The binder covers a patch of strands and neighboring loops on a type 11 methyltransferase from Halobacteriales, where exposed backbone lies among charged and nonpolar side chains. The binder is a nanobody, with three variable loops (CDR1 to CDR3) on a framework. Every structure and outcome here is computed, and none is measured.

Target: MPPADGARLRAGIDLADGSVRRGVDLGGGPGRGARAVGEVDWTVVDVADGMLRRARRRGLTAVTGDATRLPVREGTVDAVLVVDALHHMPDHETVLCEVARVLRPGGVVVLREFDPRTVRGRALVAAEAAVGFGSTFRTPDSLAGALERAGLSARVLDRGFGYTVAGVA

Starting nanobody: QVQLVESGGGLVQPGGSLRLSCAASGFTLSNYNLYWVRQAPGKGPEWLSHMSARDGLKKYTDSVKGRFTISRDNAKNTLYLQMNSLKPDDTAVYYCVARSPTNPGIKYWGQGTQVTVSS

The two are predicted to dock like this:
Amino acid sequence: MPPADGARLRAGIDLADGSVRRGVDLGGGPGRGARAVGEVDWTVVDVADGMLRRARRRGLTAVTGDATRLPVREGTVDAVLVVDALHHMPDHETVLCEVARVLRPGGVVVLREFDPRTVRGRALVAAEAAVGFGSTFRTPDSLAGALERAGLSARVLDRGFGYTVAGVA
Amino acid sequence: QVQLVESGGGLVQPGGSLRLSCAASGFTLSNYNLYWVRQAPGKGPEWLSHMSARDGLKKYTDSVKGRFTISRDNAKNTLYLQMNSLKPDDTAVYYCVARSPTNPGIKYWGQGTQVTVSS
């Protein structure tokens, strides 16, 4: 998997209205997204305790949590990152509604994903199916539509095998 | 052609209530994600409340949750902010904002209305 593009993630974060001081790195495992974007107080949220131990060793705050029911109060978070993680989560609509819930007005979610309609994307889908991961990949426009259904103002920031979409709450 | 005009601000004692109005012209308000934003002297803008275009779902920051209510009257093309239990810290200029649901960079701002909470 290619590493997260910190500059593109930062460009998404900059769509937020007002200061971005507190953020959640959702499904971030060892905190790759949080480490790629500095100057934000990131909390890593994941279901796997082993992944959270690695994030803590790297100095990140880490909390066990279910993406469909985040342990975060409504309207208290400035930014959410979902980097290379959404395709592993069940019930994307519920996840994105939870993301929208925790974001303050004018806060932002930035998602990095893989487009299954590209040549490399089709290969990735096939590879993950062969090992039984049960992943659901979305195209950039499908993801932007899902963000809009969750009440966010959405924009595709780039396209390709790896793409970035942002939504402002 | 596009315009948002706030009204209803004023001087009120602590514990009092006000209702702000934001009349839109040149566009249909319910097609936009809608916000109330305030700016106190010497501070950055605080985005207080959001009402989504599609389902009208409402959201508030912690500082106003339980005290302020965002609402919309589609027939009048007007957004409201009901403010209860006002505190001196609520003193600010209040703006309404309409954001495109498909382009977050497109925002329309009102001119603002002053709210002063003082004895």

Numbering runs sequentially along each chain and follows no antibody scheme. At the start, the binder's CDR3 lies along target Ser153, Ala154 and Arg155 and pairs with target Asp17, while CDR1, CDR2 and the framework cover the area around target Pro105 and Ala169. Each mutant is compared with the parent sequence, meaning the best design so far.

## Mutant 1: Y35W+R54Y+N103H

The prediction flags Y35W+R54Y+N103H for a possible large affinity loss. In the parent sequence, Tyr35 hydrogen-bonds to the backbone of target Ala169, Arg54 rests against target Arg149, and Asn103 hydrogen-bonds to target Arg155. The mutant cannot be placed reliably, and no single swap can be blamed.

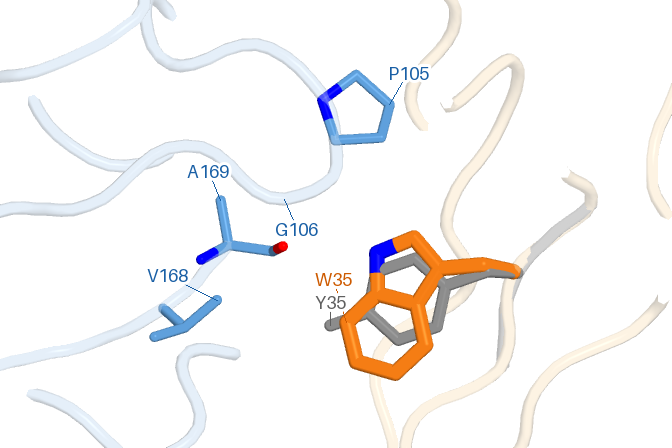
Y35W overlaid on the parent pose near target Pro105 and Ala169, with the old side chain gray, the new one orange and target residues blue. Throughout, dashed lines are the polar contacts of just the one model drawn; the discussion ignores those that don't recur across predictions.

## Mutant 2: N33M+T102K

The N33M+T102K mutant's predicted grip is far looser than before. Binder Asn33 in CDR1 only grazes target Gly151 to Ser153, and binder Thr102 in CDR3 grazes target Glu148 and Ala154. Such light contacts do not explain the loss.

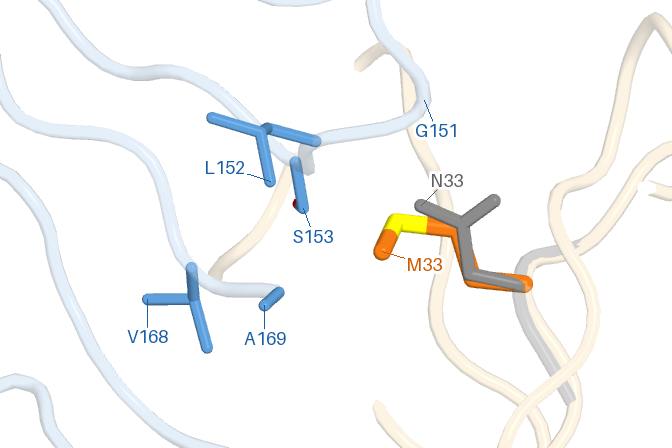
N33M overlaid on the parent pose near target Gly151, Leu152 and Ser153.

## Mutant 3: S100A+P104L

Taken as a pair, S100A+P104L appears to strongly disfavor modelled binding. Binder Ser100 bonds to target Ser153 through its backbone, while binder Pro104 sits against target Ser153 to Arg155 and Val168. Either swap might reshape CDR3, and no dependable pose emerges.

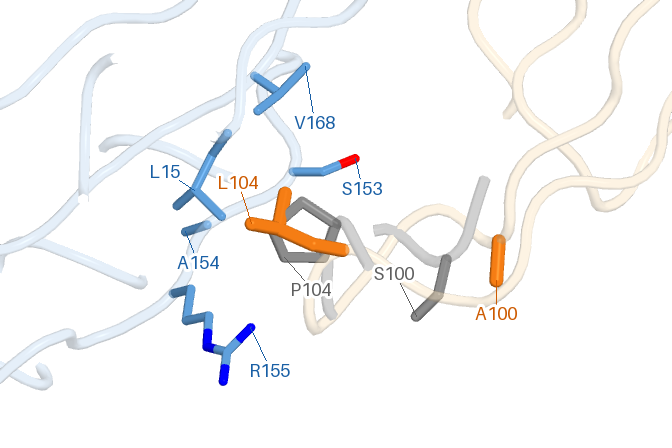
S100A+P104L with target Leu15, Ser153, Arg155 and Val168.

## Mutant 4: R99Q+P104Y

R99Q+P104Y is expected to make a much looser binder than the parent sequence. Glutamine lacks the charge behind binder Arg99's salt bridge to target Asp17, and tyrosine replaces the compact proline ring beside target Val168. Either change could account for the result.

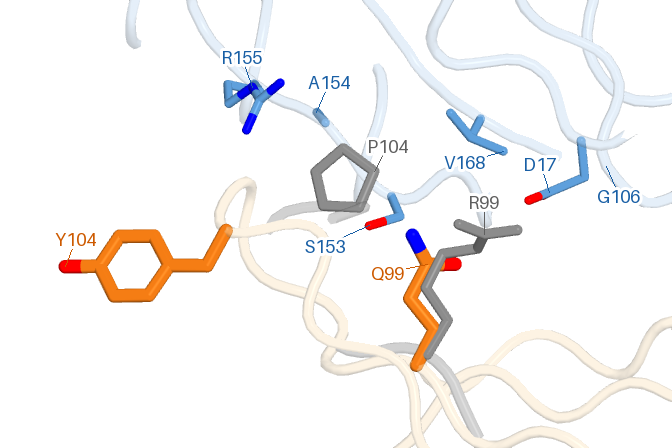
R99Q+P104Y overlaid on the parent pose near target Asp17, Ser153 and Val168.

## Mutant 5: Y35R+S52Y

Under Y35R+S52Y, computed affinity moves sharply downward. The binder gives up the aromatic ring against target Ala169 and adds a bulky one in CDR2, where its Ser52 just reaches target Gly151. Lost packing and crowding are both plausible, but there is no trustworthy pose to check.

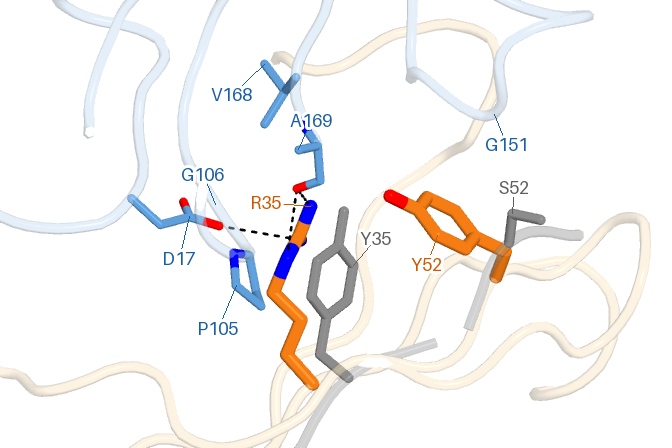
Y35R+S52Y with target Asp17, Gly151 and Ala169.

## Mutant 6: H50I+S100N

Predicted binding deteriorates greatly after H50I+S100N. Binder His50 in CDR2 lies against target Pro105 and Ala169, where a flat ring may fit better than branched isoleucine. The swap at binder Ser100, beside target Ser153, could equally be responsible.

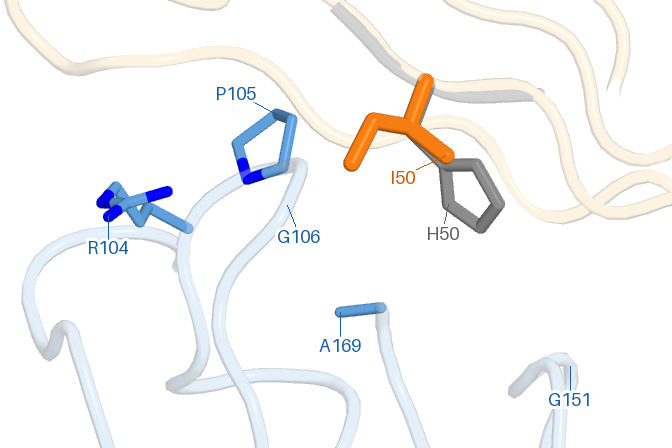
H50I overlaid on the parent pose near target Pro105 and Ala169.

## Mutant 7: R54L

R54L is flagged for a possible loss of predicted affinity, plain though smaller than the preceding ones. Leucine replaces the long, charged CDR2 side chain that leans on target Arg149, and the pose becomes uncertain. That contact alone does not explain why.

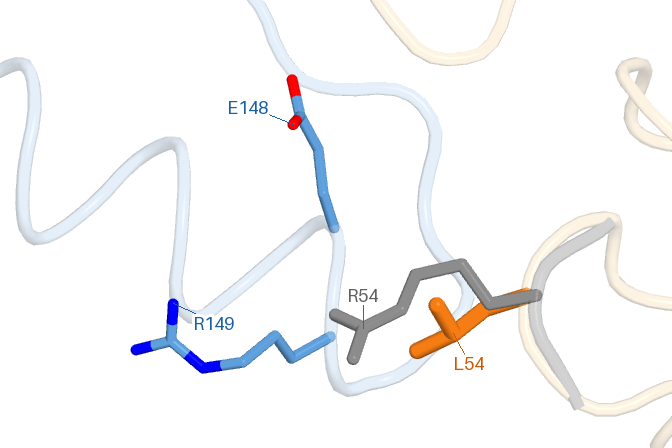
R54L with target Glu148 and Arg149.

## Mutant 8: R99T

The R99T mutant's modelled grip is much looser than before. Binder Arg99 pairs with target Asp17 and lies across target Ser153 and Val168. Short, neutral threonine probably lacks both the charge and the reach for this role.

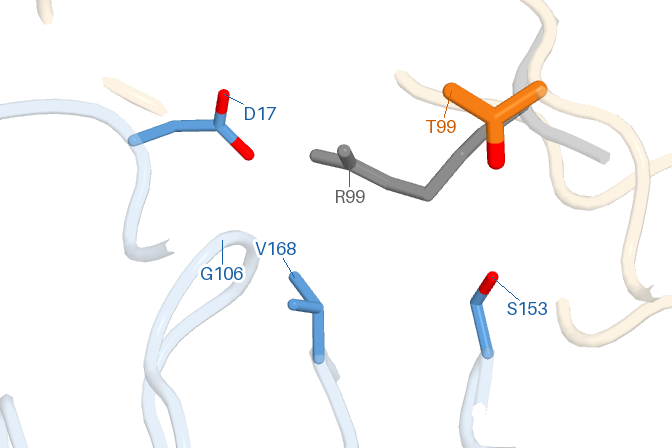
R99T overlaid on the parent pose near target Asp17, Ser153 and Val168.

## Mutant 9: S100I

Taken on its own, S100I appears to heavily disfavor predicted binding. The hydrogen bond to target Ser153 uses binder backbone, which isoleucine also has. Since mutants carrying alanine or asparagine here also fare badly, serine may support the loop shape that presents this backbone.

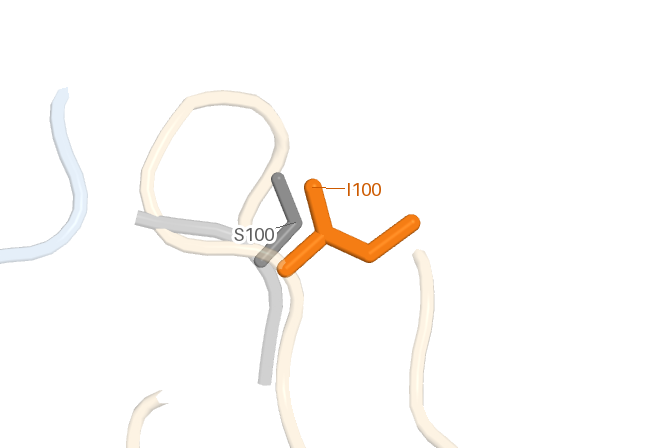
S100I, with no target residue near enough to be drawn.

## Mutant 10: N33H+S52T+T102R

N33H+S52T+T102R likely makes a far looser binder than the parent sequence, by prediction. The original residues only skim the target, around its Glu148 and Gly151 to Ala154, and the mutant has no reliable placement. The contacts leave the cause open.

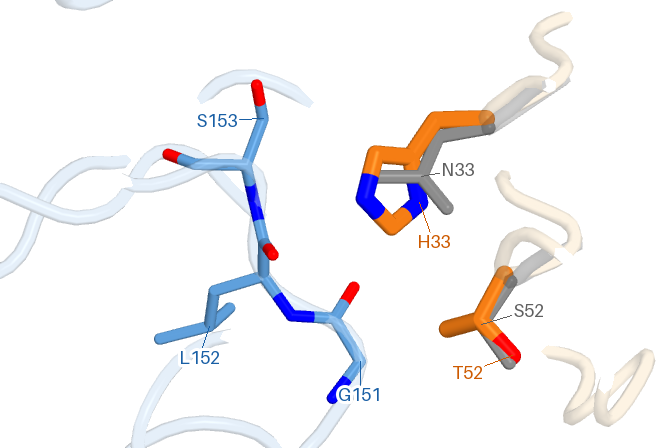
N33H+S52T overlaid on the parent pose near target Gly151, Leu152 and Ser153.

## Mutant 11: R54I+P101T+N103D

Under R54I+P101T+N103D, predicted affinity moves upward. Binder Asp103 forms a salt bridge with target Arg155, where asparagine offered a hydrogen bond. Binder Thr101 keeps the backbone-to-backbone bond with target Ala154, and binder Ile54 only brushes target Glu148 and Arg149. The new charge pair is an attractive explanation, but no mutant isolates it. All three swaps enter the parent sequence.

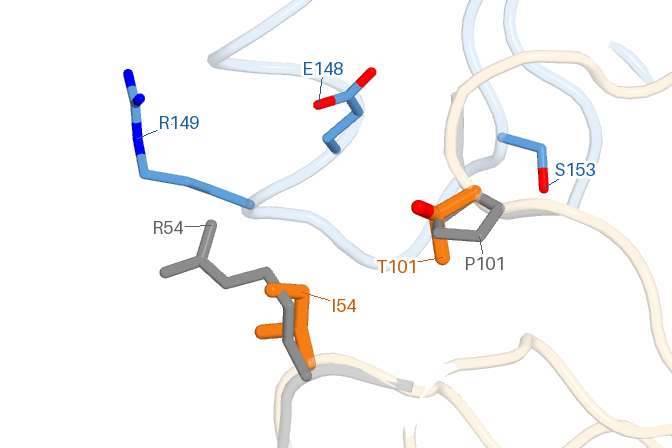
R54I+P101T with target Glu148, Arg149 and Ser153.

## Mutant 12: T102R

Computed binding remains comparable after T102R. Like threonine, arginine makes only glancing contact with target Glu148 and Ala154, forming no salt bridge despite the nearby acid. The parent sequence keeps Thr102.

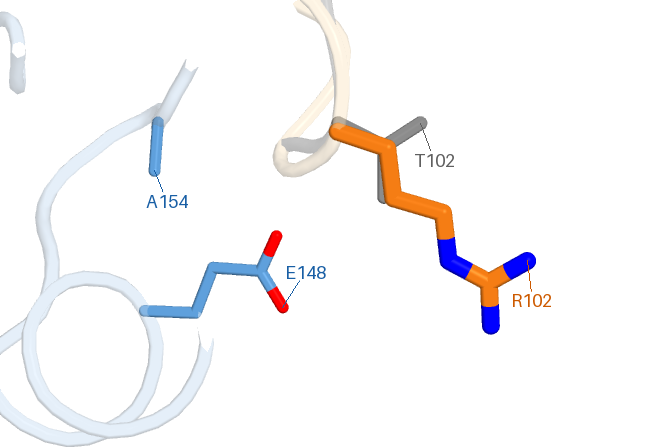
T102R with target Glu148 and Ala154.

## Mutant 13: N33D+T102I+P104V

The prediction flags N33D+T102I+P104V for a possible steep affinity loss. In the current parent sequence, Asn33 hydrogen-bonds to target Ser153, and Pro104 still nestles against that strand. Adding a charge or removing proline's backbone restraint might disturb this area, though the mutant's pose is too uncertain to tell.

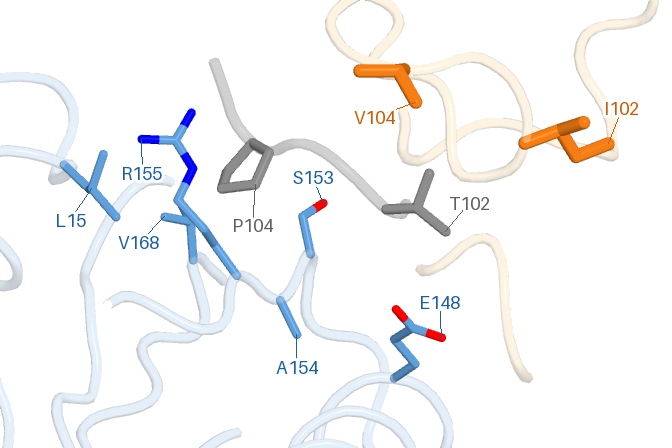
T102I+P104V overlaid on the parent pose near target Glu148, Ser153 and Arg155.

## Mutant 14: T102R+G105L

The T102R+G105L mutant's predicted grip is tighter than before. Binder Gly105 hardly reaches target Arg155, whereas leucine extends from CDR3 to meet target Leu15. Binder Arg102 stays peripheral. Because T102R alone is neutral on the same parent sequence, the gain probably comes from the nonpolar contact between the leucines. Both swaps are carried forward.

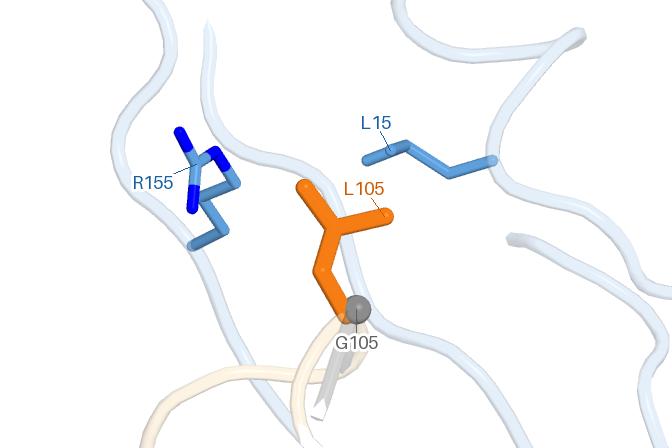
G105L with target Leu15 and Arg155.

## Mutant 15: H50I+K59L+R99Y

Taken together, H50I+K59L+R99Y appears to disfavor computed binding. In the parent sequence, His50 covers target Pro105 and Ala169, Lys59 bonds to the backbone of target Ala100 and Leu103, and Arg99 pairs with target Asp17. The mutant is modelled on another patch: its Ile50 and Leu59 meet target Val125, and its Tyr99 bonds to the backbone of target Ala129. Losing the original anchors may explain the move. The swaps are not kept.

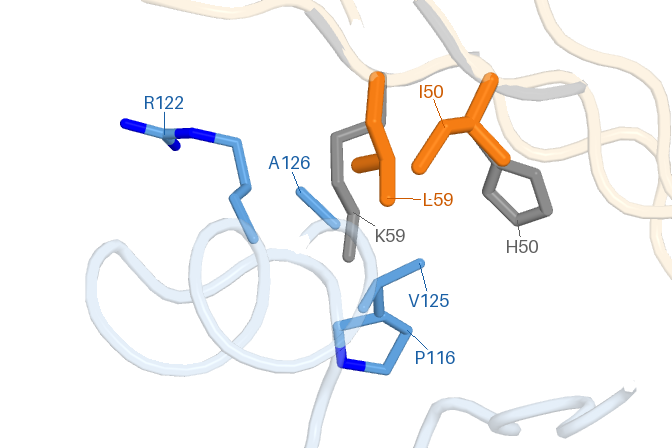
H50I+K59L, with the old binder overlaid on the new pose, near target Pro116, Arg122 and Val125.

## Mutant 16: K107Y

K107Y is expected to leave the binder far looser than the parent sequence. Binder Lys107 in CDR3 forms a salt bridge with target Asp17, which neutral tyrosine cannot replace, and no convincing pose remains. Together with R99T, this suggests that the aspartate favors having both positive partners.

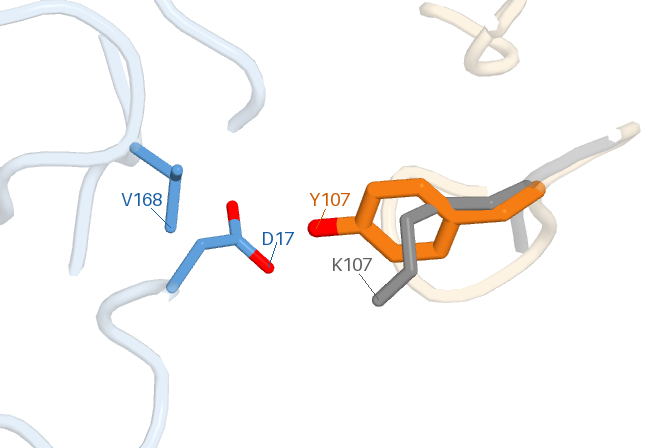
K107Y overlaid on the parent pose near target Asp17 and Val168.

## Mutant 17: S52T

Under S52T, modelled affinity moves upward. Threonine settles against target Gly151, which serine scarcely reaches, so its extra methyl group probably fills space beside the glycine. Elsewhere, binder Lys59 gains a hydrogen bond to the backbone of target Arg101, while bonds from binder Asn33 to target Ser153 and from binder Lys65 to the backbone of target Glu74 disappear. The swap is kept. In hindsight, N33H becomes the main suspect in mutant 10, although the parent sequences differ.

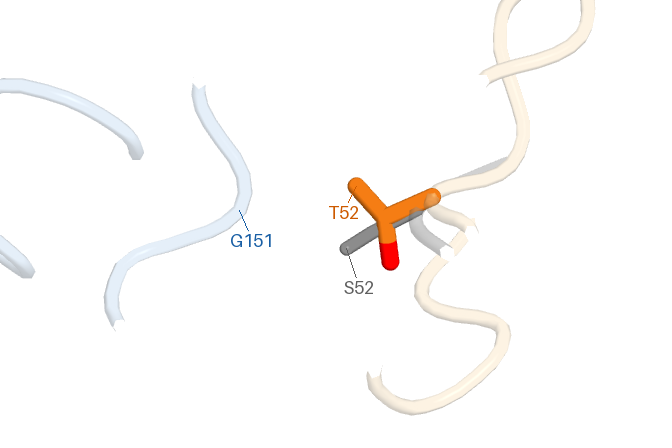
S52T with target Gly151.

## What this target wants

The best design overall carries S52T+R54I+P101T+T102R+N103D+G105L. It has a confidently modelled interface and is predicted to bind far better than the start.

Final nanobody: QVQLVESGGGLVQPGGSLRLSCAASGFTLSNYNLYWVRQAPGKGPEWLSHMTAIDGLKKYTDSVKGRFTISRDNAKNTLYLQMNSLKPDDTAVYYCVARSTRDPLIKYWGQGTQVTVSS

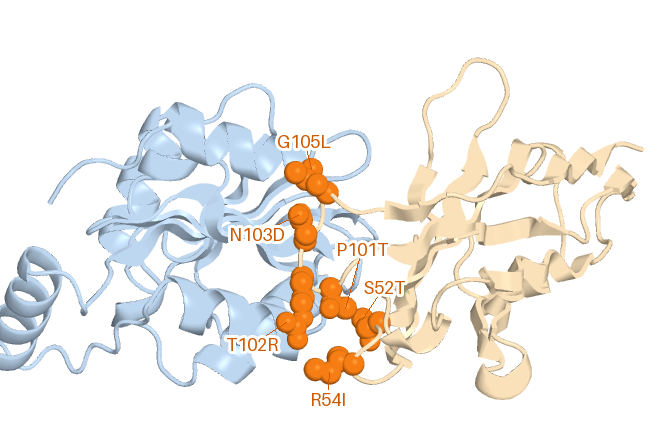
The final complex, with the target pale blue, the binder pale orange and side chains that differ from the start as orange spheres.

The predictions favor complementary charges: binder Arg99 and Lys107 at target Asp17, binder Asp103 at target Arg155, and binder Asp62, never varied, at target Arg73. Along target Ser153 to Arg155, they favor a CDR3 that keeps small Ser100, rigid Pro104 and a backbone hydrogen bond from position 101. Added nonpolar contact helps where binder Thr52 meets target Gly151, and probably where binder Leu105 meets target Leu15.

The favored designs also retain the binder's Tyr35, Trp47 and His50 rings around target Pro105 and Ala169, along with binder Asn33 and the backbone-bonding Lys59, though none of these is tested alone. Binder position 102 accepts threonine or arginine. The predictions argue against removing either positive charge at target Asp17, placing bulk at binder position 100 or leucine at 54, and, less directly, replacing binder Pro104.